# Designing a helical minibinder for Spag6

The site on the Spag6 protein from Suessiales poses a mixed chemical problem. Its largely helical surface sets aromatic and aliphatic side chains beside arginines, an aspartate and small polar groups. A binder must cover the greasy parts without stranding the polar ones, since burying a polar group costs it its hydrogen bonds to water.

Target sequence, possibly one domain of the protein: MCGNGSFCYVRQAYLQDFIRRWDLDDSVASQLRALNRAQLSEVMTCNIAQARNPSAMVKSRIRSVLARPSQAEFSAHQQTVEEYLARYNVDEAAQAEMRSAAPEVQLRVMEQELSNCRNPSAVLSSRIREISRGSR

Starting binder, 72 residues: DEEESLSEEEIMEMAEIFMRMMFKIIQELAKKGDEESSEKAKRAHILAIQFFFADDDREFKKHWKEFMAFIQ

The two are predicted to dock like this:
Amino acid sequence: MCGNGSFCYVRQAYLQDFIRRWDLDDSVASQLRALNRAQLSEVMTCNIAQARNPSAMVKSRIRSVLARPSQAEFSAHQQTVEEYLARYNVDEAAQAEMRSAAPEVQLRVMEQELSNCRNPSAVLSSRIREISRGSR
Amino acid sequence: DEEESLSEEEIMEMAEIFMRMMFKIIQELAKKGDEESSEKAKRAHILAIQFFFADDDREFKKHWKEFMAFIQ
């Protein structure tokens, strides 16, 4: 669950204080305790002091965070993209185009090898465009 | 010169001090309500998140020093 016992303990004490300070309801408190470190940090960063209904604001932030990949999953995806680009000798323009593509497009592009391509940069750019426009 | 490792007791004590002092400061700033006080309260809130989400002694000590500078 937590990696370092001391830091995990003080983080949980701070979370408990946050729940009490803003009088968050039990449902929201339970959801907060279930979040991982990165999700919890993002939710707690919200501007709760200006909320008319703190529980509603926190609940909305939890929904938003759960709808997105975790920070760890996002970082792992980015690393996979960089490894793919490094595996094939593509030019800077093709790399930039790949990095700018939506994650779903990146995943589909990476399903296809660029081995045995005369010009992997041109093939990569063509696939990105094809998938982006022809795929939904 | 500085200790390279913090004990569990030191971490817990520093965290207690931080929480008590920073909460009081944030409450006082929120009561004032002017723009400068509001911005300082936002900074204090962000600093608290950074401090309590530190994962090692280096980050923890860094944010502790920022805390000490903040309250002077």

Every structure here is a model, and every verdict on binding comes from a predicted score for the interface, with nothing measured. Each design is made from and compared with the working design, the best so far. Residues belong to the binder unless marked as the target's.

## Design 1: F23W, K42H, H45Q

Problem. F23, in helix 1, rests on the target's R21. In helix 2, K42 grazes the target's N47 and Q50, and H45 hydrogen-bonds to the target's M44 backbone. What follows from F23W, K42H and H45Q?

Solution. Computed binding goes up, and this becomes the working design. W23 packs on the target's R21 and W22 and hydrogen-bonds to its D17, which phenylalanine cannot do. H42 bonds to the target's T45 backbone and meets its N47, while Q45 makes only glancing contacts. The new bonds plausibly outweigh those lost, though no edit is isolated.

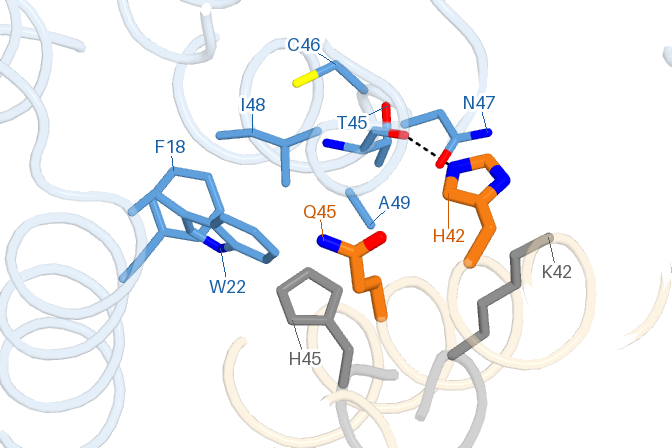
H45Q and K42H near the target's T45, C46 and N47, with old side chains gray, new ones orange and target residues blue. Throughout, dashed lines are the polar contacts of just the one model drawn; the text goes by what most predictions agree on, which may be fewer bonds.

## Design 2: M12V, A48W, F52I

Problem. M12 touches the target's Y9, A48 its Y14, and F52 its V10 and Y14. Can M12V, A48W and F52I repack this surface?

Solution. The set is far inferior by the score and is dropped. No reliable pose emerges, so the cause is uncertain. Tryptophan may not fit where alanine sat, and isoleucine may cover less than a ring.

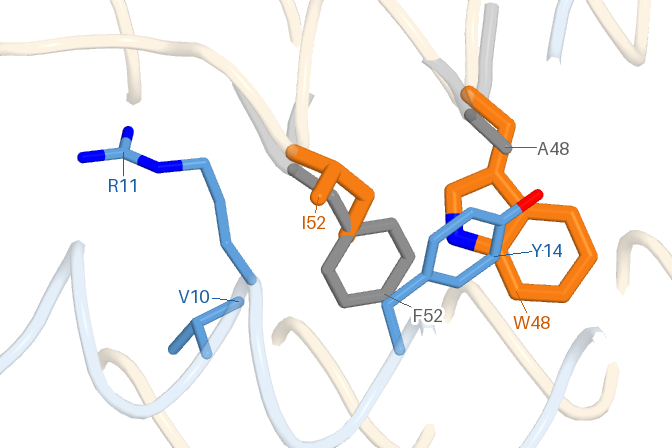
F52I and A48W beside the target's V10, R11 and Y14.

## Design 3: M22F, D55E

Problem. M22 lies against the target's Y14, and the loop residue D55 forms a salt bridge with the target's R37. How do M22F and D55E fare?

Solution. The pair is predicted to be helpful and joins the working design. F22 still meets the tyrosine, now as a ring, while the longer E55 keeps the bridge and also packs along the arginine. Either could explain the gain.

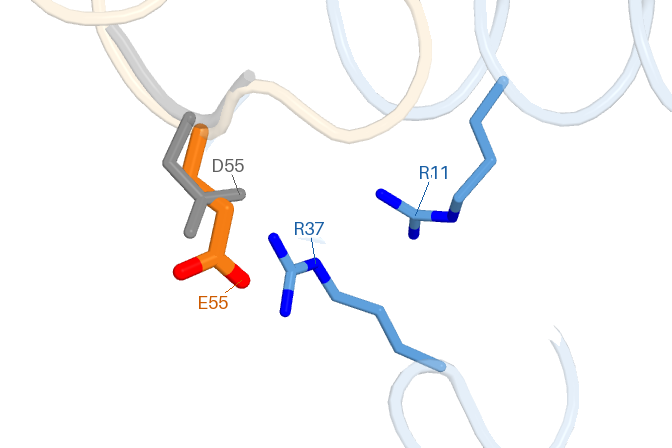
D55E with the target's R11 and R37.

## Design 4: F53M, E55R

Problem. F53, at the end of helix 2, contacts the target's R11, R37, L40, S41 and M44, and E55 pairs with that R37. What do F53M and E55R do?

Solution. Computed binding goes down, and neither edit stays. M53 keeps all those contacts except the target's M44. R55 puts a positive charge beside the target's R37, so repulsion in place of attraction is the likelier cause.

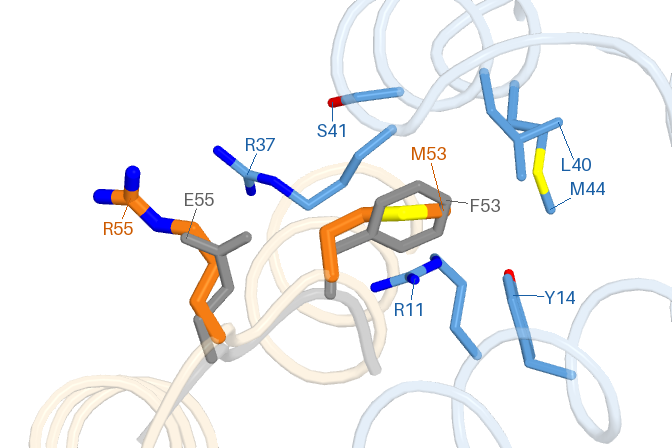
F53M and E55R among the target's R11, R37, L40, S41 and M44.

## Design 5: I11F, H42N

Problem. I11 sits on the target's S6 and F7, and H42 on its N47. What is the effect of I11F with H42N?

Solution. They are predicted to be very harmful and are discarded. F11 adds the target's V10, but N42 only brushes its C46. S38 loses a hydrogen bond to the target's Q50, and I49 leaves the target's T45. Helix 2 seems to loosen, through either edit.

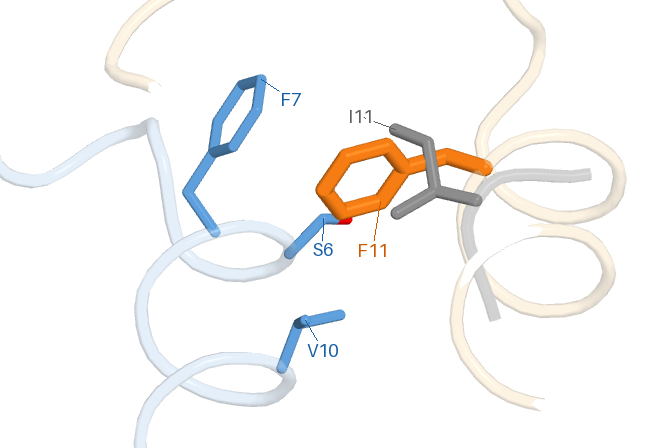
I11F against the target's S6, F7 and V10.

## Design 6: W23Q, H42Y, F53W

Problem. W23 spans the target's D17, R21 and W22, H42 touches its N47, and F53 nestles between its R11 and M44. Where do W23Q, H42Y and F53W lead?

Solution. Computed binding goes down sharply, so the working design stands. Q23 keeps the aspartate hydrogen bond but loses the other two partners. Y42 moves to the target's T45, and W53 trades the target's S41 and M44 for its Y14 and L15. Lost packing and a displaced ring may both matter.

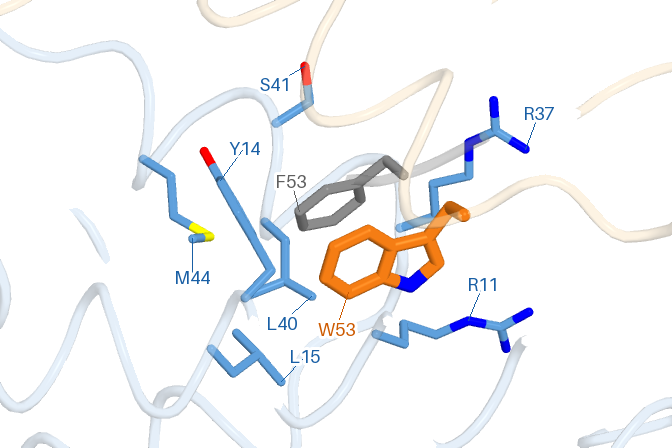
F53W amid the target's R11, Y14, L15, R37, L40, S41 and M44.

## Design 7: Q45L, D57F

Problem. Q45 now hydrogen-bonds to the target's C46 backbone, and D57, in helix 3, lightly touches the target's F7. How do the hydrophobic edits Q45L and D57F compare?

Solution. This design is far inferior by the score and is set aside, with no dependable pose. Leucine cannot satisfy a backbone polar group, which may be the trouble, but D57F could also contribute.

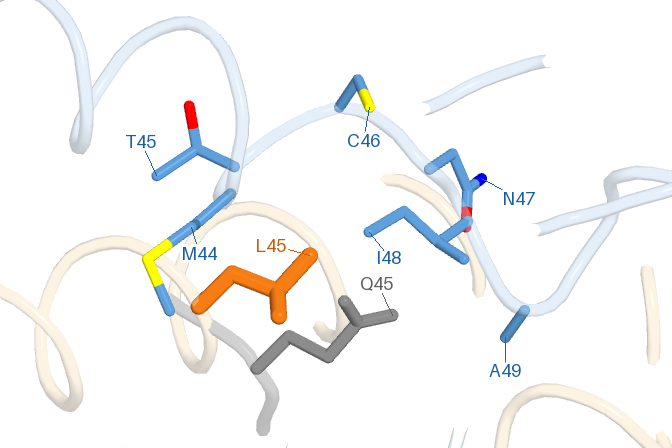
Q45L beside the target's stretch from M44 to A49.

## Design 8: M19V, I49K

Problem. M19 lies on the target's Y14 and D17, and I49 on its Y14, S41, M44 and T45. What comes of M19V and I49K?

Solution. Computed binding goes down steeply, and both edits are dropped. The model cannot place the binder with confidence. Lysine may bury an unpaired charge, while valine is short and a poor helix former.

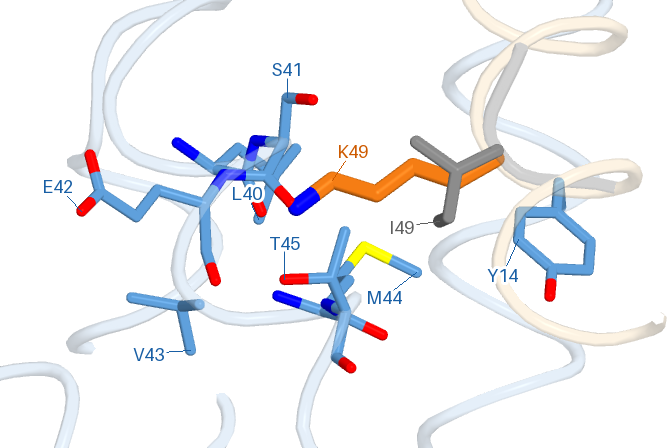
I49K, laid onto the earlier design's pose, near the target's Y14, S41, M44 and T45.

## Design 9: M19R, I49T

Problem. M19 and I49 again start out packed on the target's Y14 and nearby residues. What about M19R and I49T?

Solution. The result is superior by the score and becomes the working design. R19 forms a salt bridge with the target's D17. T49 hydrogen-bonds to the target's Y14 while packing on it and on the target's T45. W23 also gains the target's Y14 and F18. Both new polar groups find partners, which probably helps, but their shares are unknown.

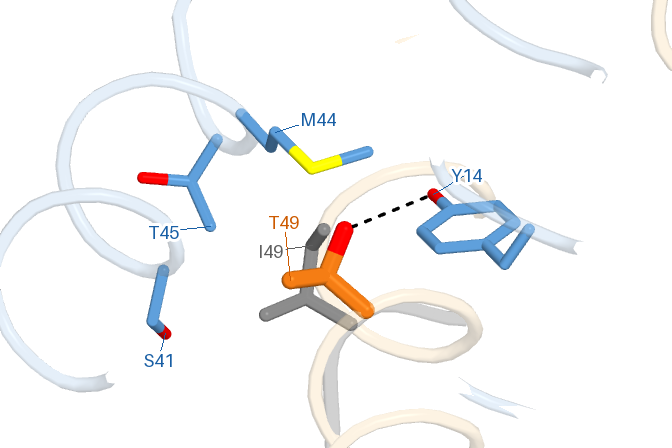
I49T with the target's Y14, S41, M44 and T45.

## Design 10: M12F, T49I

Problem. M12 covers the target's S6 and Y9, and T49 bonds to its Y14. Do M12F and T49I alter the prediction?

Solution. Computed binding holds about level, and the working design stays. F12 adds the target's V10, and I49 packs on its S41, M44 and T45. The tyrosine bond disappears, as do Q45's bonds to the target's backbone. Extra packing may offset these losses.

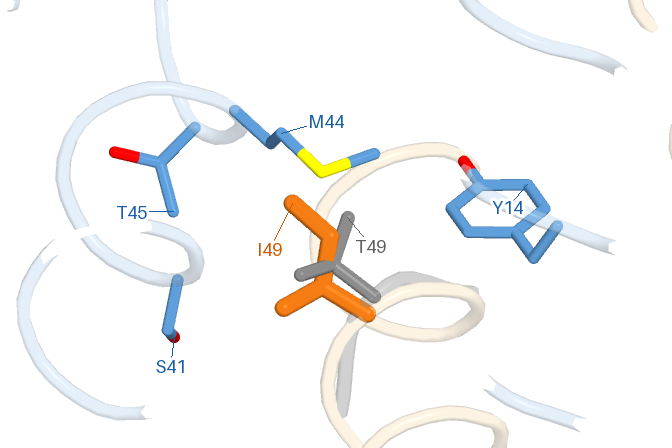
T49I among the target's Y14, S41, M44 and T45.

## Design 11: S38N, F52W, D56S

Problem. S38 touches the target's Q50, F52 its V10 and Y14, and D56 just reaches its F7. How do S38N, F52W and D56S turn out?

Solution. Together they are predicted to be very harmful and are not kept. N38 gains a hydrogen bond to the glutamine, and S56 and W52 keep the old partners. However, F22 and A48 lose contact with the target's Y14, and T49 loses its bond to it. The larger ring may disturb the fit around that tyrosine.

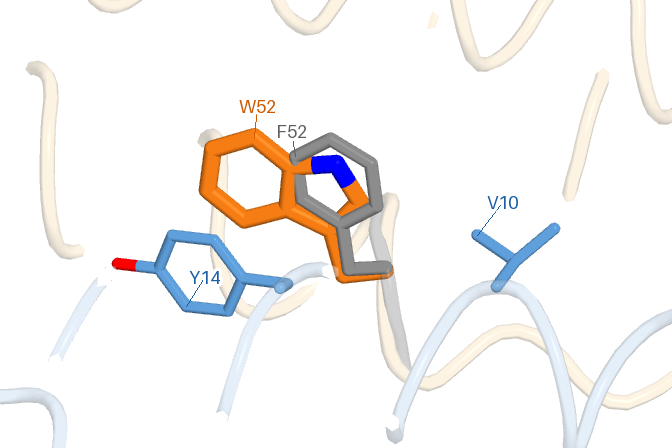
F52W over the target's V10 and Y14.

## Design 12: F52W, E55I

Problem. F52 rests on the target's V10 and Y14, and E55 bridges to its R37. What happens when F52W comes with E55I?

Solution. Computed binding again goes down a long way, and the pair is dropped. I55 packs on the arginine and makes a backbone bond to the target's N4, but forms no salt bridge. W52 keeps its partners while A48 and T49 lose the target's Y14. That recurring loss casts suspicion on the tryptophan.

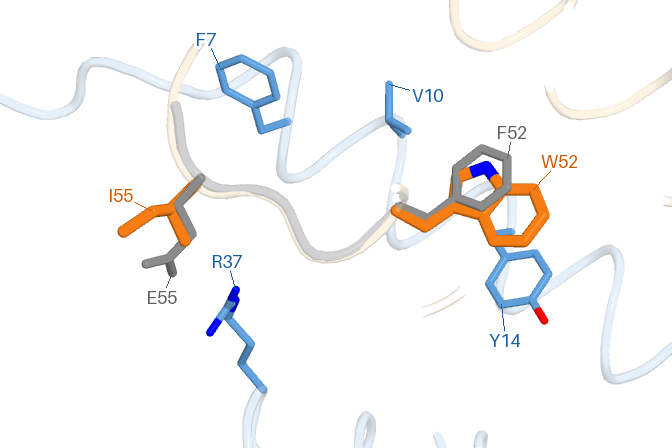
F52W and E55I with the target's F7, V10, Y14 and R37.

## Design 13: M12N, F53M, D56T

Problem. M12 meets the target's S6 and Y9, D56 skims its F7, and F53 contacts its R11, Y14, R37, L40, S41 and M44. What do M12N, F53M and D56T change?

Solution. They are predicted to be harmless but bring no clear gain, so they are not adopted. N12 and T56 hardly touch the target. M53 gives up the target's Y14 and M44 but holds the rest. Methionine appears adequate here, which points to E55R as the fault in design 4.

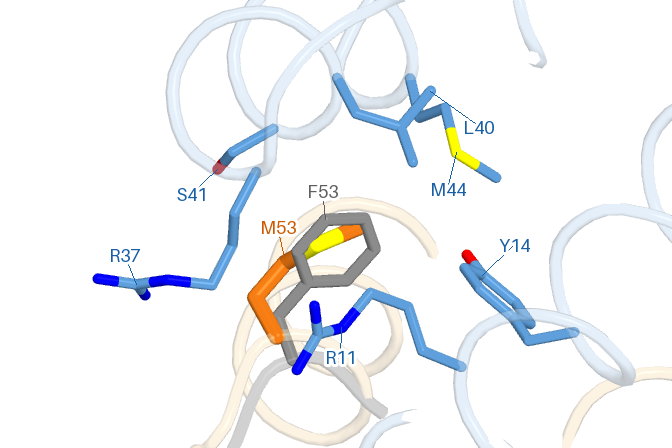
F53M near the target's R11, Y14, R37, L40, S41 and M44.

## Design 14: E8D, R19M

Problem. E8 hydrogen-bonds to the target's S6, and R19 pairs with its D17. What is the effect of E8D and R19M?

Solution. The two designs are about even by the score, and the working design remains. D8 keeps the bond, and M19 packs on the target's Y14 and D17. F22 and W23 lose some packing, while Q45 and T49 gain hydrogen bonds. The salt bridge seems replaceable.

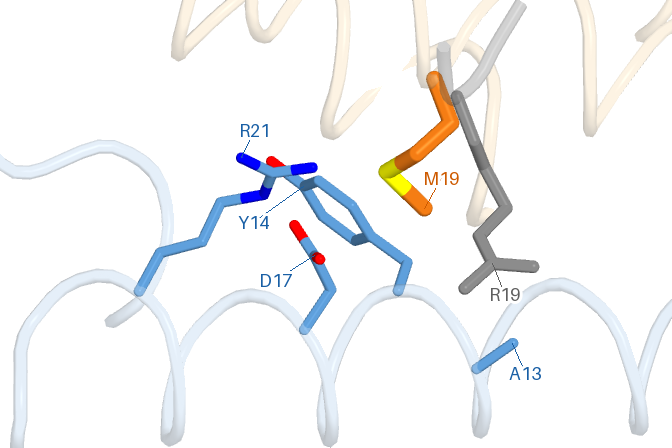
R19M beside the target's A13, Y14, D17 and R21.

## Design 15: F22M, F60L

Problem. F22 lies on the target's Y14, and F60, in helix 3, on its F7. Can F22M and F60L fill these roles?

Solution. Computed binding goes down, so both rings stay. M22 and L60 keep the same partners, though A48 loses the target's Y14. The contacts explain little, but flat rings may cover these aromatic residues better.

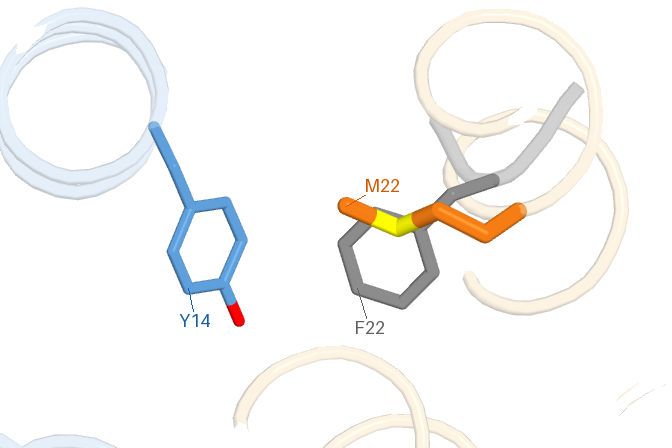
F22M against the target's Y14.

## Design 16: E55T, D56F

Problem. In the loop, E55 packs and pairs with the target's R37, and D56 grazes its F7. How do E55T and D56F fare?

Solution. The design is far inferior by the score and is discarded. T55 scarcely reaches the arginine, F56 finds no stable partner, and T49 loses packing on the target's Y14. The missing salt bridge is a likely cause, perhaps along with an exposed ring.

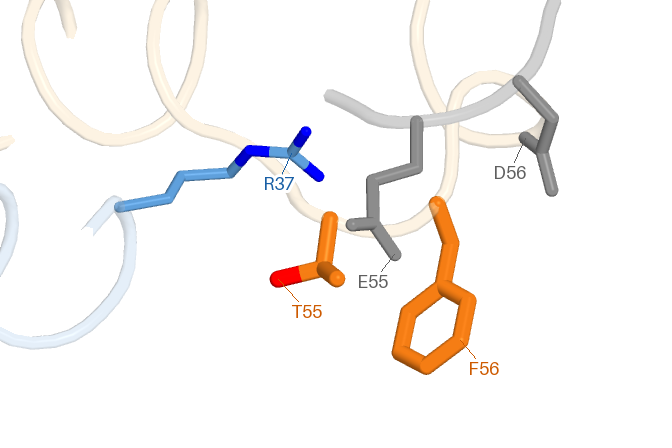
E55T and D56F near the target's R37, with the old binder laid onto the new pose.

## Design 17: E8K, D56S

Problem. E8 bonds to the target's S6, and D56 lies at the fringe of its F7. What follows from E8K and D56S?

Solution. Computed binding is essentially unchanged, and the working design is retained. K8 and S56 only brush those partners, so both positions look peripheral. This also makes D56S an unlikely cause of the loss in design 11.

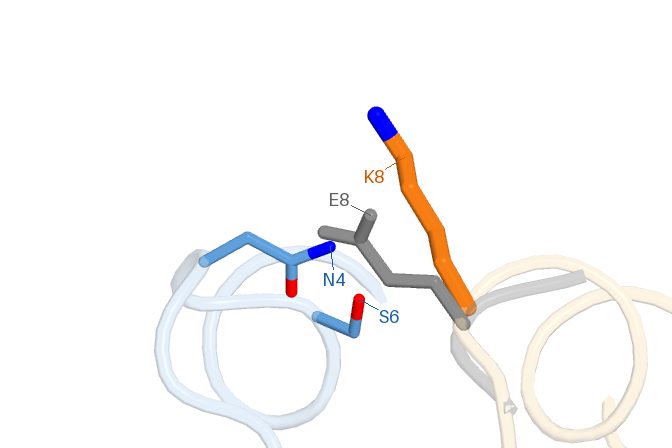
E8K by the target's N4 and S6.

## Design 18: F22R, F53R, E55R

Problem. F22 touches the target's Y14, F53 sits between its R11 and R37, and E55 pairs with the latter. What do F22R, F53R and E55R do?

Solution. The three are predicted to be very harmful and are dropped. No trustworthy pose results. Two rings are gone, and two new positive charges would face the target's arginines, so repulsion and lost packing are both plausible.

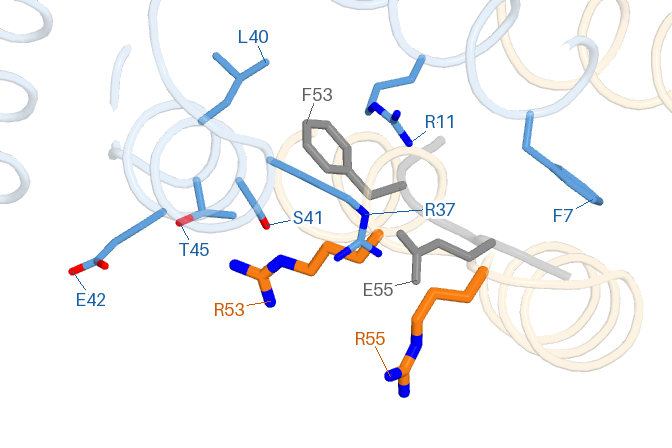
F53R and E55R, laid onto the earlier design's pose, near the target's R11, R37, L40 and S41.

## The final design

Design 9 is the best overall, carrying M19R, M22F, F23W, K42H, H45Q, I49T and D55E. It is far superior to the start by the score, and its interface is modelled with confidence.

Final sequence: DEEESLSEEEIMEMAEIFRRMFWKIIQELAKKGDEESSEKAHRAQILATQFFFAEDDREFKKHWKEFMAFIQ

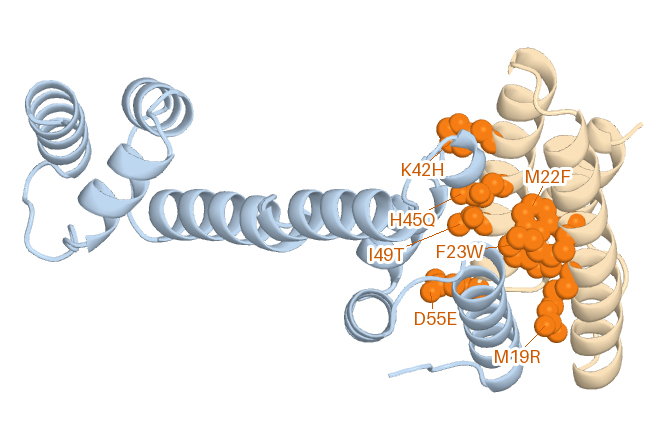
The whole final complex, with the target pale blue, the binder pale orange and side chains that differ from the start as orange spheres.

## What this target wants

Because edits came in groups, these preferences are inferences. The predictions favor close packing around the target's Y14, supplied by F22, A48, F52 and threonine or isoleucine at binder position 49. They favor W23 for both packing and a hydrogen bond to the target's D17, and arginine or methionine at 19. Position 53 suits phenylalanine or methionine, and 55 suits glutamate, facing the target's R37. H42 and Q45 provide polar contacts to the target's backbone, while I11 and F60 cover the target's F7.

Binder positions 8 and 12 look tolerant, as does 56 for small polar residues. The predictions argue against tryptophan at 52 and against losing or reversing the negative charge at 55. With less certainty, they also disfavor tryptophan at 48 or 53, leucine at 45, and positive charge at 49 or 53.